Mutating a nanobody against an oxidoreductase domain

The target is an oxidoreductase molybdopterin-binding domain-containing protein from an unclassified Ammoniphilus, and the sequence used here may be just one domain of it.

Target sequence: MDWKLCITDPSQEKRIISLEDMERWKDASVPVEDVVPGKQAEAVYLKKIFEELNIPMKNFTQAKVEAEDGFSQQVDRENLETSFLVYKQKGELLTKGFPARLYVPSAPDCLNVKSVVLIELN

The site lies across several strands and their neighboring loops. It combines the basic target residues K4 and K14, the acidic E66 and E68, and nonpolar side chains such as C6, I16, F98, V117 and L118. The binder is a 120-residue nanobody, numbered sequentially along its chain, as is the target.

Starting nanobody: DVQLVESGGGLVQPGGSLRLSCAASGDILMILSMGWYRQAPGKQRELVATISLSGSIKYADSVKGRFTISRDNAKNTVYLQMNSLRPEDTAVYYCNARVITDNPPSTDYWGQGTLVTVSS

Modelled complex:
Amino acid sequence: MDWKLCITDPSQEKRIISLEDMERWKDASVPVEDVVPGKQAEAVYLKKIFEELNIPMKNFTQAKVEAEDGFSQQVDRENLETSFLVYKQKGELLTKGFPARLYVPSAPDCLNVKSVVLIELN
Amino acid sequence: DVQLVESGGGLVQPGGSLRLSCAASGDILMILSMGWYRQAPGKQRELVATISLSGSIKYADSVKGRFTISRDNAKNTVYLQMNSLRPEDTAVYYCNARVITDNPPSTDYWGQGTLVTVSS
Repeated sequence: MDWKLCITDPSQEKRIISLEDMERWKDASVPVEDVVPGKQAEAVYLKKIFEELNIPMKNFTQAKVEAEDGFSQQVDRENLETSFLVYKQKGELLTKGFPARLYVPSAPDCLNVKSVVLIELN
Repeated sequence: DVQLVESGGGLVQPGGSLRLSCAASGDILMILSMGWYRQAPGKQRELVATISLSGSIKYADSVKGRFTISRDNAKNTVYLQMNSLRPEDTAVYYCNARVITDNPPSTDYWGQGTLVTVSS
């Protein structure tokens, strides 16, 4: 499988995130055990991705998160502050939820989206 | 711009086999899914098979066990192996791809279609 994830910034420029990017940006401090109990998982905060792409969070108010099957979910900026993408579990790329699972801990019902392929910032 | 080019259609006897190919080319950032639909004369276009970025496969019930979808990511190509063909499989087969391109929004692209005729 070819690992890719697309971010559309507020100016509508599309940015492709690679597996190499995620490996560079992964953060051991992400609280993955809250959502993947008893398993090692590797994750990246969305705000880290925005920082690396030079997209200030003040430049948008929400994100539309789209899954590979066309399911989408709107997430307000305030809930994105602690949101993260899990892209590996037990040292392997995800089979369930590939390429990545978004978790939104601060949203009601601990919102998560499997198989995220596109995030549009507005 | 995105182009889908199908090949492999033709005339075949009942019980026979054909392999369809569809290659996607153009300004493609990501392919989210590829698949095959078919349309028989006087009928609505119907799903035959799809394969997603993650490798999830879906088949129409009418072809399950007889048709196999596969892909070659290096070539942006999807294949449909059609075995045990029946006269009711006669249709124009269309390749479909959901892609992300430079120009929003993401959209479905369709090939021009390839005719499969199953007849003695």

All structures and binding effects described here are computed, not measured.

At the start, the nanobody's CDR1 rests L29 on target K14, M30 on K4 and I16, and L32 on V117, while the L29 backbone hydrogen-bonds to K4. In CDR2, S52 and S54 both hydrogen-bond to target E68. In CDR3, R98 forms a salt bridge with target E66, I100 lies against C6, K14 and L118, and T101 makes a backbone hydrogen bond to K14. Each design mutates the baseline, meaning the best nanobody so far, and is compared with it.

Design 1. With S54N in CDR2 and P104I in CDR3, predicted binding is reduced. In the baseline, S54 hydrogen-bonds to target E68 through both backbone and side chain and touches F98, whereas P104 only grazes target Q12 and K14. The double mutant cannot be placed on the target with confidence, so its contacts are unknown. Losing the serine is a plausible cause, but the two mutations cannot be separated, and neither is kept.

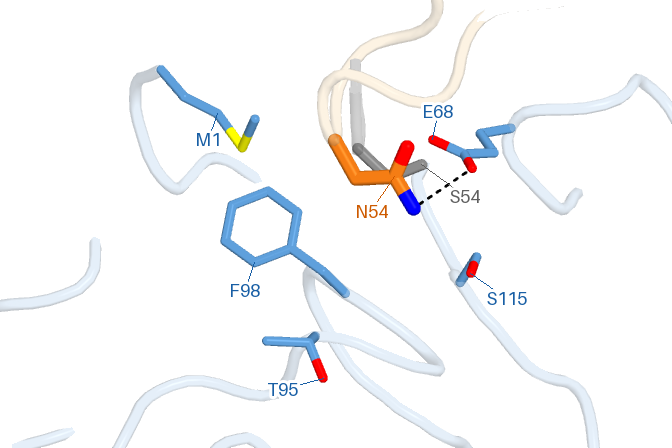
S54N near target E68 and F98, with the old side chain in gray, the new one in orange and target residues in blue. Here and below, any dashes link polar atoms that lie close in one sampled model; the description keeps to bonds found in a majority of the models.

Design 2. L32I, in CDR1, improves the modelled interface. Leucine touches only target V117, while isoleucine touches both V117 and E68. Nearby, the nanobody's L29 gains contact with target I16, M30 with V117, and L53 with P99. Isoleucine is the same size as leucine but branches closer to the backbone, a shape that may let the surrounding loops settle more closely. L32I enters the baseline.

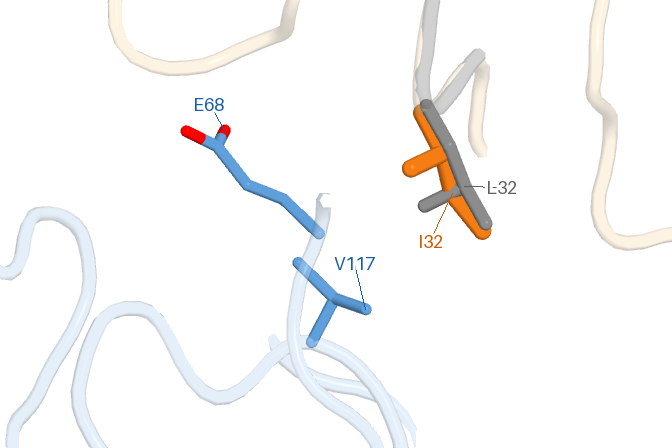
L32I beside target E68 and V117.

Design 3. I32K, at the same position, is strongly disfavored by the calculation. Lysine keeps the contact with target V117 and forms a salt bridge with E66, but gives up the packing against E68. A new salt bridge need not be a net gain: the nanobody's R98 already pairs with E66, and a charge next to a nonpolar surface is probably costly to strip of water. I32 stays.

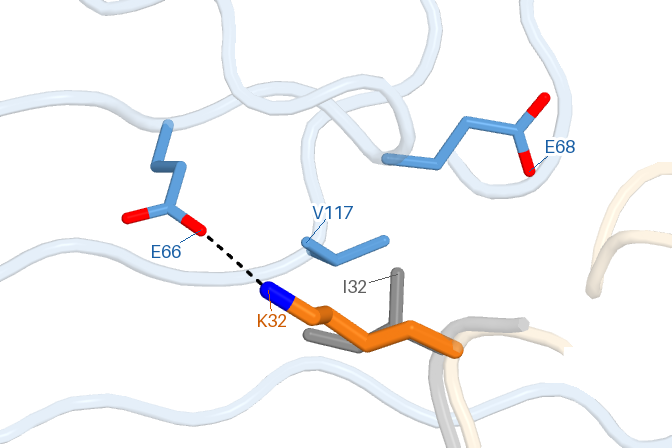
I32K among target E66, E68 and V117.

Design 4. The CDR2 mutation S54W is predicted to impair binding severely. No reliable pose emerges to compare with the serine's hydrogen bonds to target E68 and its contact with F98. Tryptophan lacks the small hydroxyl and needs far more room, and either difference could matter. The baseline is unchanged.

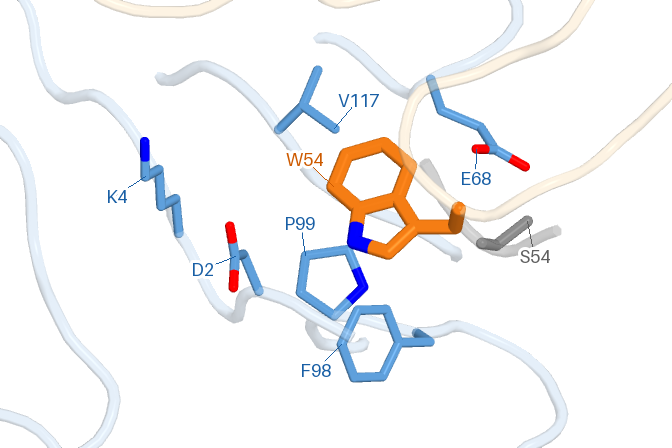
S54W with target residues including E68, F98 and P99.

Design 5. Predicted binding is greatly reduced by L53R, also in CDR2. The baseline leucine lies against target F98 and P99, and the arginine variant has no trustworthy placement. A long, charged side chain is presumably a poor match for this nonpolar patch, especially with the positive target K4 close by. The leucine is retained.

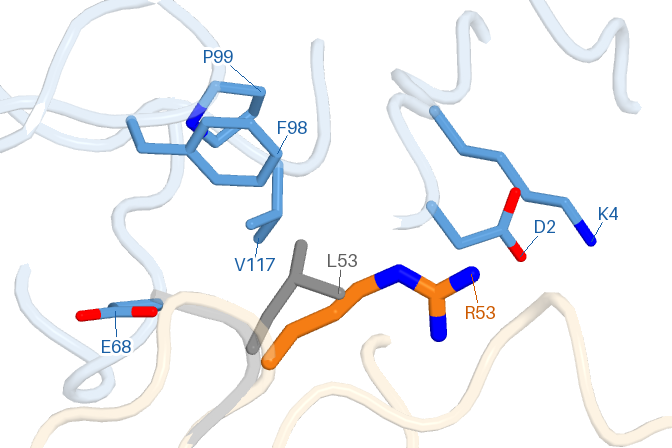
L53R, laid onto the earlier design's pose, near target K4, F98 and P99.

Design 6. When CDR1 receives L29W, the modelled interface deteriorates sharply. L29 fits against target K14 and I16 while its backbone hydrogen-bonds to K4. With tryptophan the model finds no convincing arrangement, so any explanation is tentative, but the broad double ring may not fit where the leucine does. The mutation is dropped.

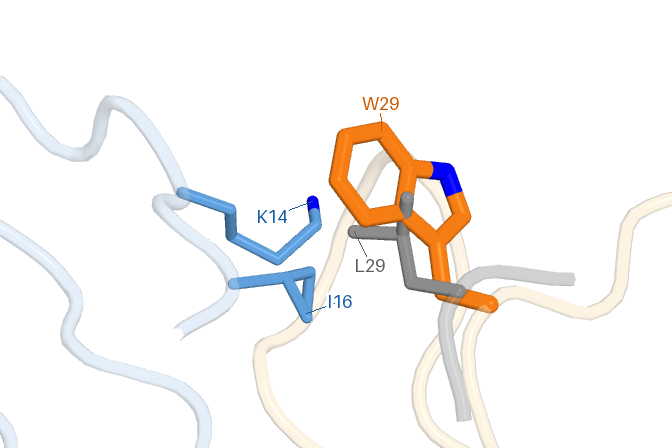
L29W next to target K14 and I16.

Design 7. S52F, in CDR2, is strongly favored by the calculation. The serine's hydrogen bond to target E68 is replaced by phenylalanine packing against E68 and D69, and the backbone of the nanobody's L53 gains a hydrogen bond to E68. Acidic residues have carbon atoms that a ring can rest on, so they do not always need a polar partner. Here the ring seems to add contact area while the backbone makes up for the lost bond. The baseline now carries L32I and S52F.

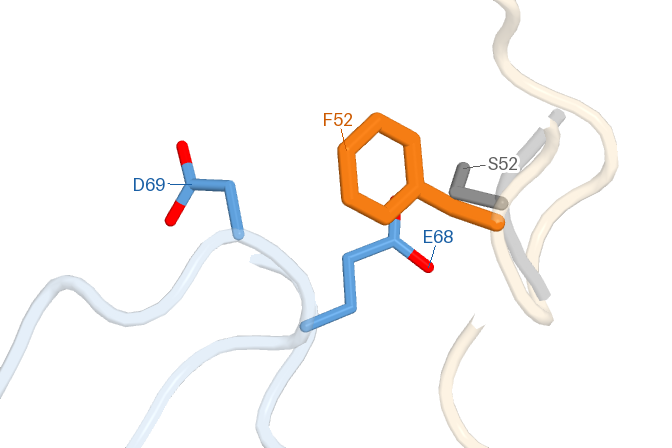
S52F alongside target E68 and D69.

Design 8. With S54Y, two positions along, predicted binding is much reduced. Tyrosine reaches target M1, D2, F98 and P99 and hydrogen-bonds to the K4 backbone, but both of the serine's bonds to E68 disappear. CDR1 also changes, as L29 loses its backbone bond to target K4 and M30 loses contact with L5 and V117. The new contacts appear to come at the expense of more valuable ones, and S54 remains.

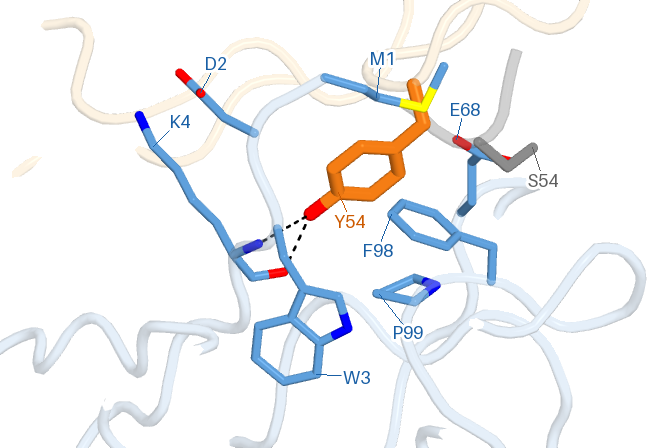
S54Y with target M1, D2, K4, E68, F98 and P99.

Design 9. S54W, this time on the baseline containing F52, makes the modelled interface deteriorate markedly. A pose is now available, with tryptophan against target M1, D2, W3, F98 and P99 and no longer bonded to E68. The nanobody's L29 loses its bond to target K4 and its contact with I16, and M30 leaves L5. The resemblance to tyrosine suggests that a large ring here both removes an anchor and displaces CDR1. It is not carried forward.

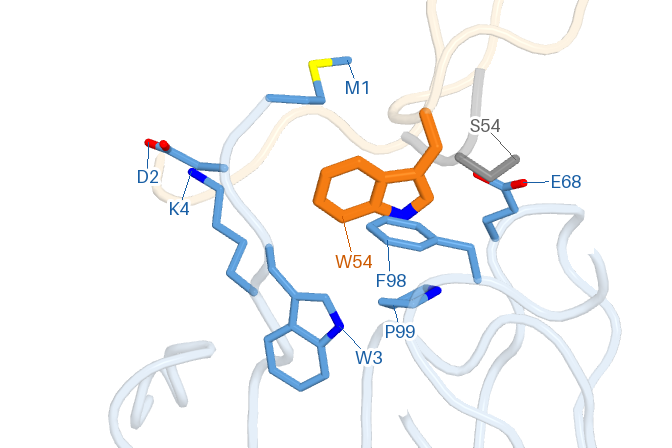
S54W with target M1, D2, W3, E68, F98 and P99.

Design 10. The calculation strongly disfavors L29F in CDR1. Phenylalanine keeps the leucine's contacts with target K14 and I16 and adds C6, and the nanobody's S106 gains a hydrogen bond to E66. However, the backbone bond from position 29 to target K4 is lost, as are the contacts of M30 with L5 and of L53 with P99. Accommodating the ring probably shifts the nanobody on the site. The baseline keeps L29.

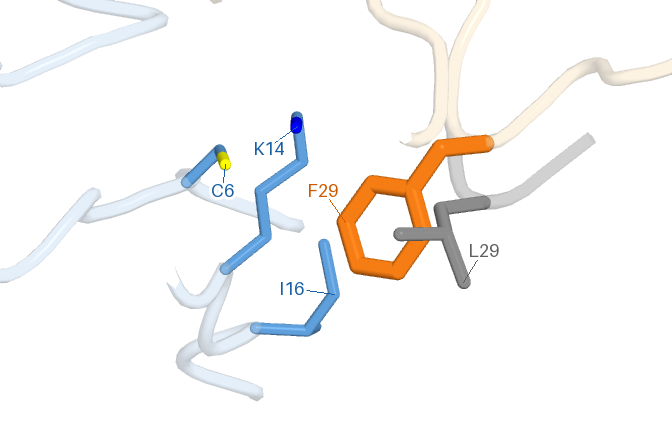
L29F by target C6, K14 and I16.

Design 11. Repeated in the presence of F52, I32K is predicted to impair binding. Lysine again exchanges packing on target E68 for a salt bridge with E66 while still touching V117. In addition, the nanobody's M30 loses contact with target L5, and R98 loses a hydrogen bond to the A67 backbone. The agreement between two backgrounds supports a compact, nonpolar residue here, and isoleucine stays.

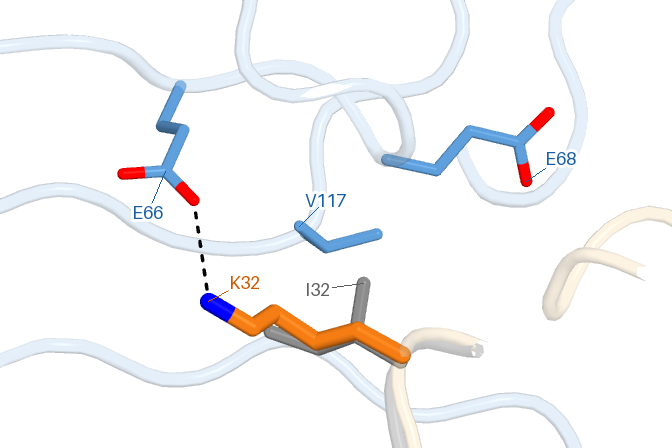
I32K shown with target E66, E68 and V117.

Design 12. F52I, in CDR2, greatly reduces predicted binding. Isoleucine still touches target E68 but does not reach D69, and the backbones of both L53 and S54 lose their hydrogen bonds to E68. L53 gains contact with target F98, while M30 loses L5. Being hydrophobic is apparently not enough at position 52, where the flat ring may also hold the loop in position for backbone bonding. F52 is preserved.

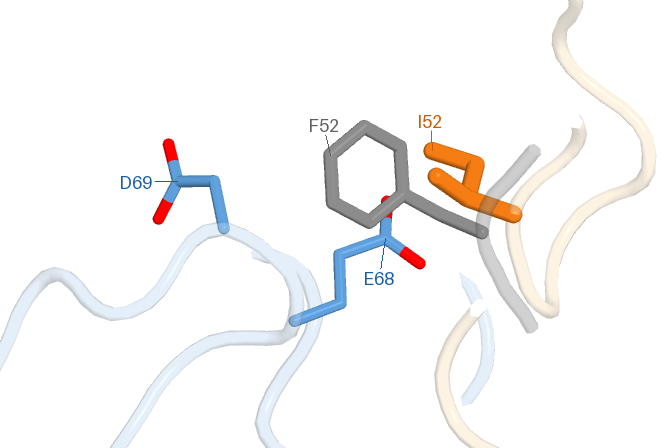
F52I next to target E68 and D69.

Design 13. With L29Y in CDR1, the modelled interface deteriorates. Tyrosine maintains the backbone bond to target K4 and the packing on K14 and I16, and the nanobody's S106 gains a hydrogen bond to E66, so the contacts do not explain the decline. Still, tryptophan, phenylalanine and tyrosine all fall short of leucine, suggesting that this spot suits a smaller, nonaromatic side chain. The baseline stands.

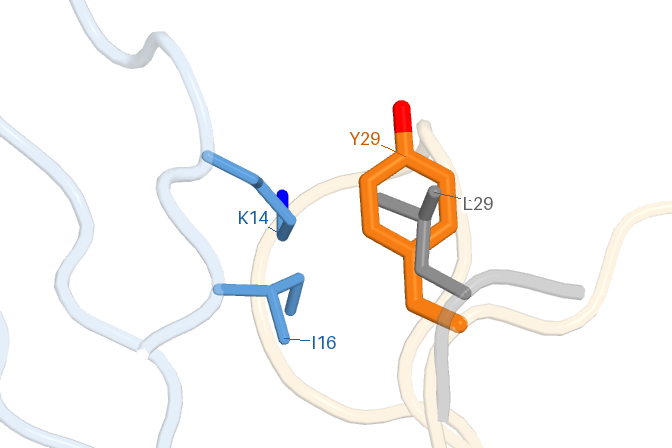
L29Y beside target K14 and I16.

Design 14. Combining L29F in CDR1 with S54K in CDR2 is predicted to impair binding heavily. The two original residues make hydrogen bonds to target K4 and E68, respectively, and the variant gives no dependable pose. Lysine might seem a natural partner for E68, but it does not rescue this design. Since L29F is strongly disfavored alone, the lysine's own effect is unknown. Both mutations are discarded.

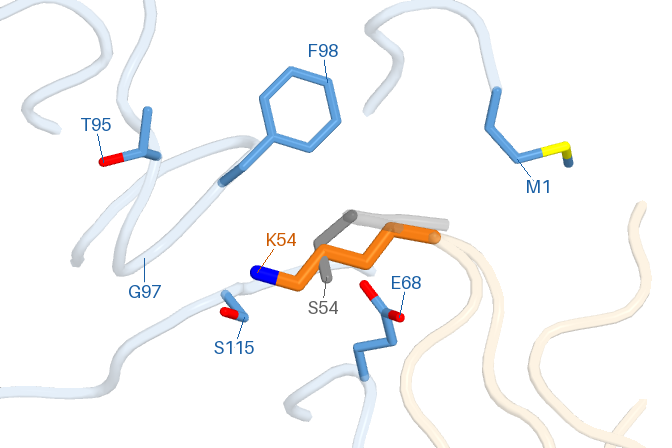
S54K near target E68, G97 and F98.

Design 15. M30L in CDR1 together with L53F in CDR2 leaves predicted binding essentially unchanged. At position 53, phenylalanine keeps the backbone bond to target E68 and extends the packing from P99 to K4, F98 and V117. At position 30, leucine touches only target K4, where methionine also reaches L5, I16 and V117. The nanobody's R98 loses its bond to the A67 backbone. Gains and losses may cancel, and the pair is not adopted.

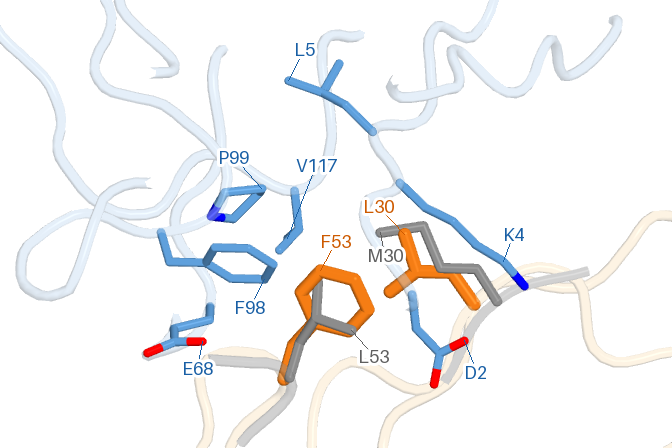
L53F and M30L with target K4, L5, F98, P99 and V117.

Design 16. When L53F is paired with P105N in CDR3, predicted binding is improved. F53 again lies against target K4, F98, P99 and V117 and retains the backbone bond to E68, although M30 loses contact with L5 and R98 with the A67 backbone. Neither proline nor asparagine at position 105 makes a lasting contact with the target. The broader packing of F53 is a reasonable explanation, but neither mutation is tested alone, and removing a proline could alter CDR3 indirectly. Both join the baseline.

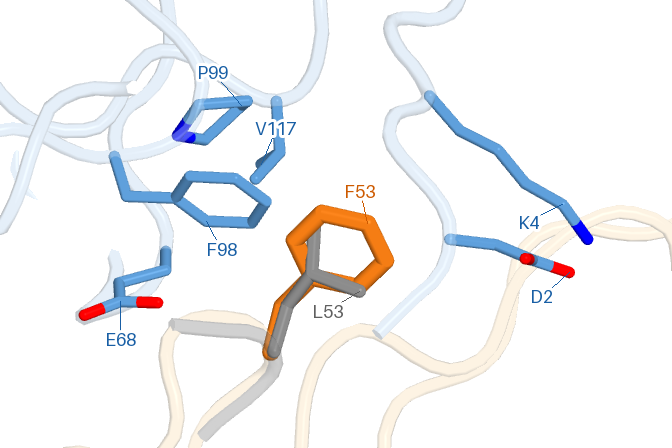
L53F among target K4, E68, F98, P99 and V117.

The best design overall is design 16, carrying L32I, S52F, L53F and P105N. It is strongly favored over the starting nanobody by the calculation, and its interface is modelled with confidence.

Final nanobody: DVQLVESGGGLVQPGGSLRLSCAASGDILMIISMGWYRQAPGKQRELVATIFFSGSIKYADSVKGRFTISRDNAKNTVYLQMNSLRPEDTAVYYCNARVITDNPNSTDYWGQGTLVTVSS

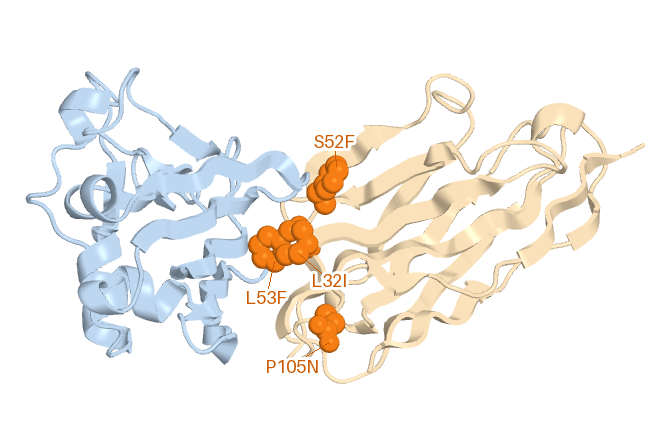
The final complex, with the target in pale blue, the nanobody in pale orange and the side chains that differ from the start as orange spheres.

For this target, the predictions favor a binder that surrounds E68 with packing and hydrogen bonds. In CDR2, that means an aromatic ring at 52 over target E68 and D69, a hydrophobic residue at 53 by F98 and P99 (phenylalanine in the best design), and a small serine at 54 bonded to E68. In CDR1, they favor leucine at 29 against target K14 with its backbone bonded to K4, isoleucine at 32 against E68 and V117, and, less certainly, methionine at 30. CDR3 completes the interface with R98 paired to target E66, I100 on C6, K14 and L118, and the T101 backbone bonded to K14, although these positions are never varied.

The predictions argue against aromatic rings at binder positions 29 and 54, lysine at 32, arginine at 53, and isoleucine in place of the ring at 52. They favor added packing that preserves the backbone hydrogen bonds to target K4 and E68 over extra contacts that displace them.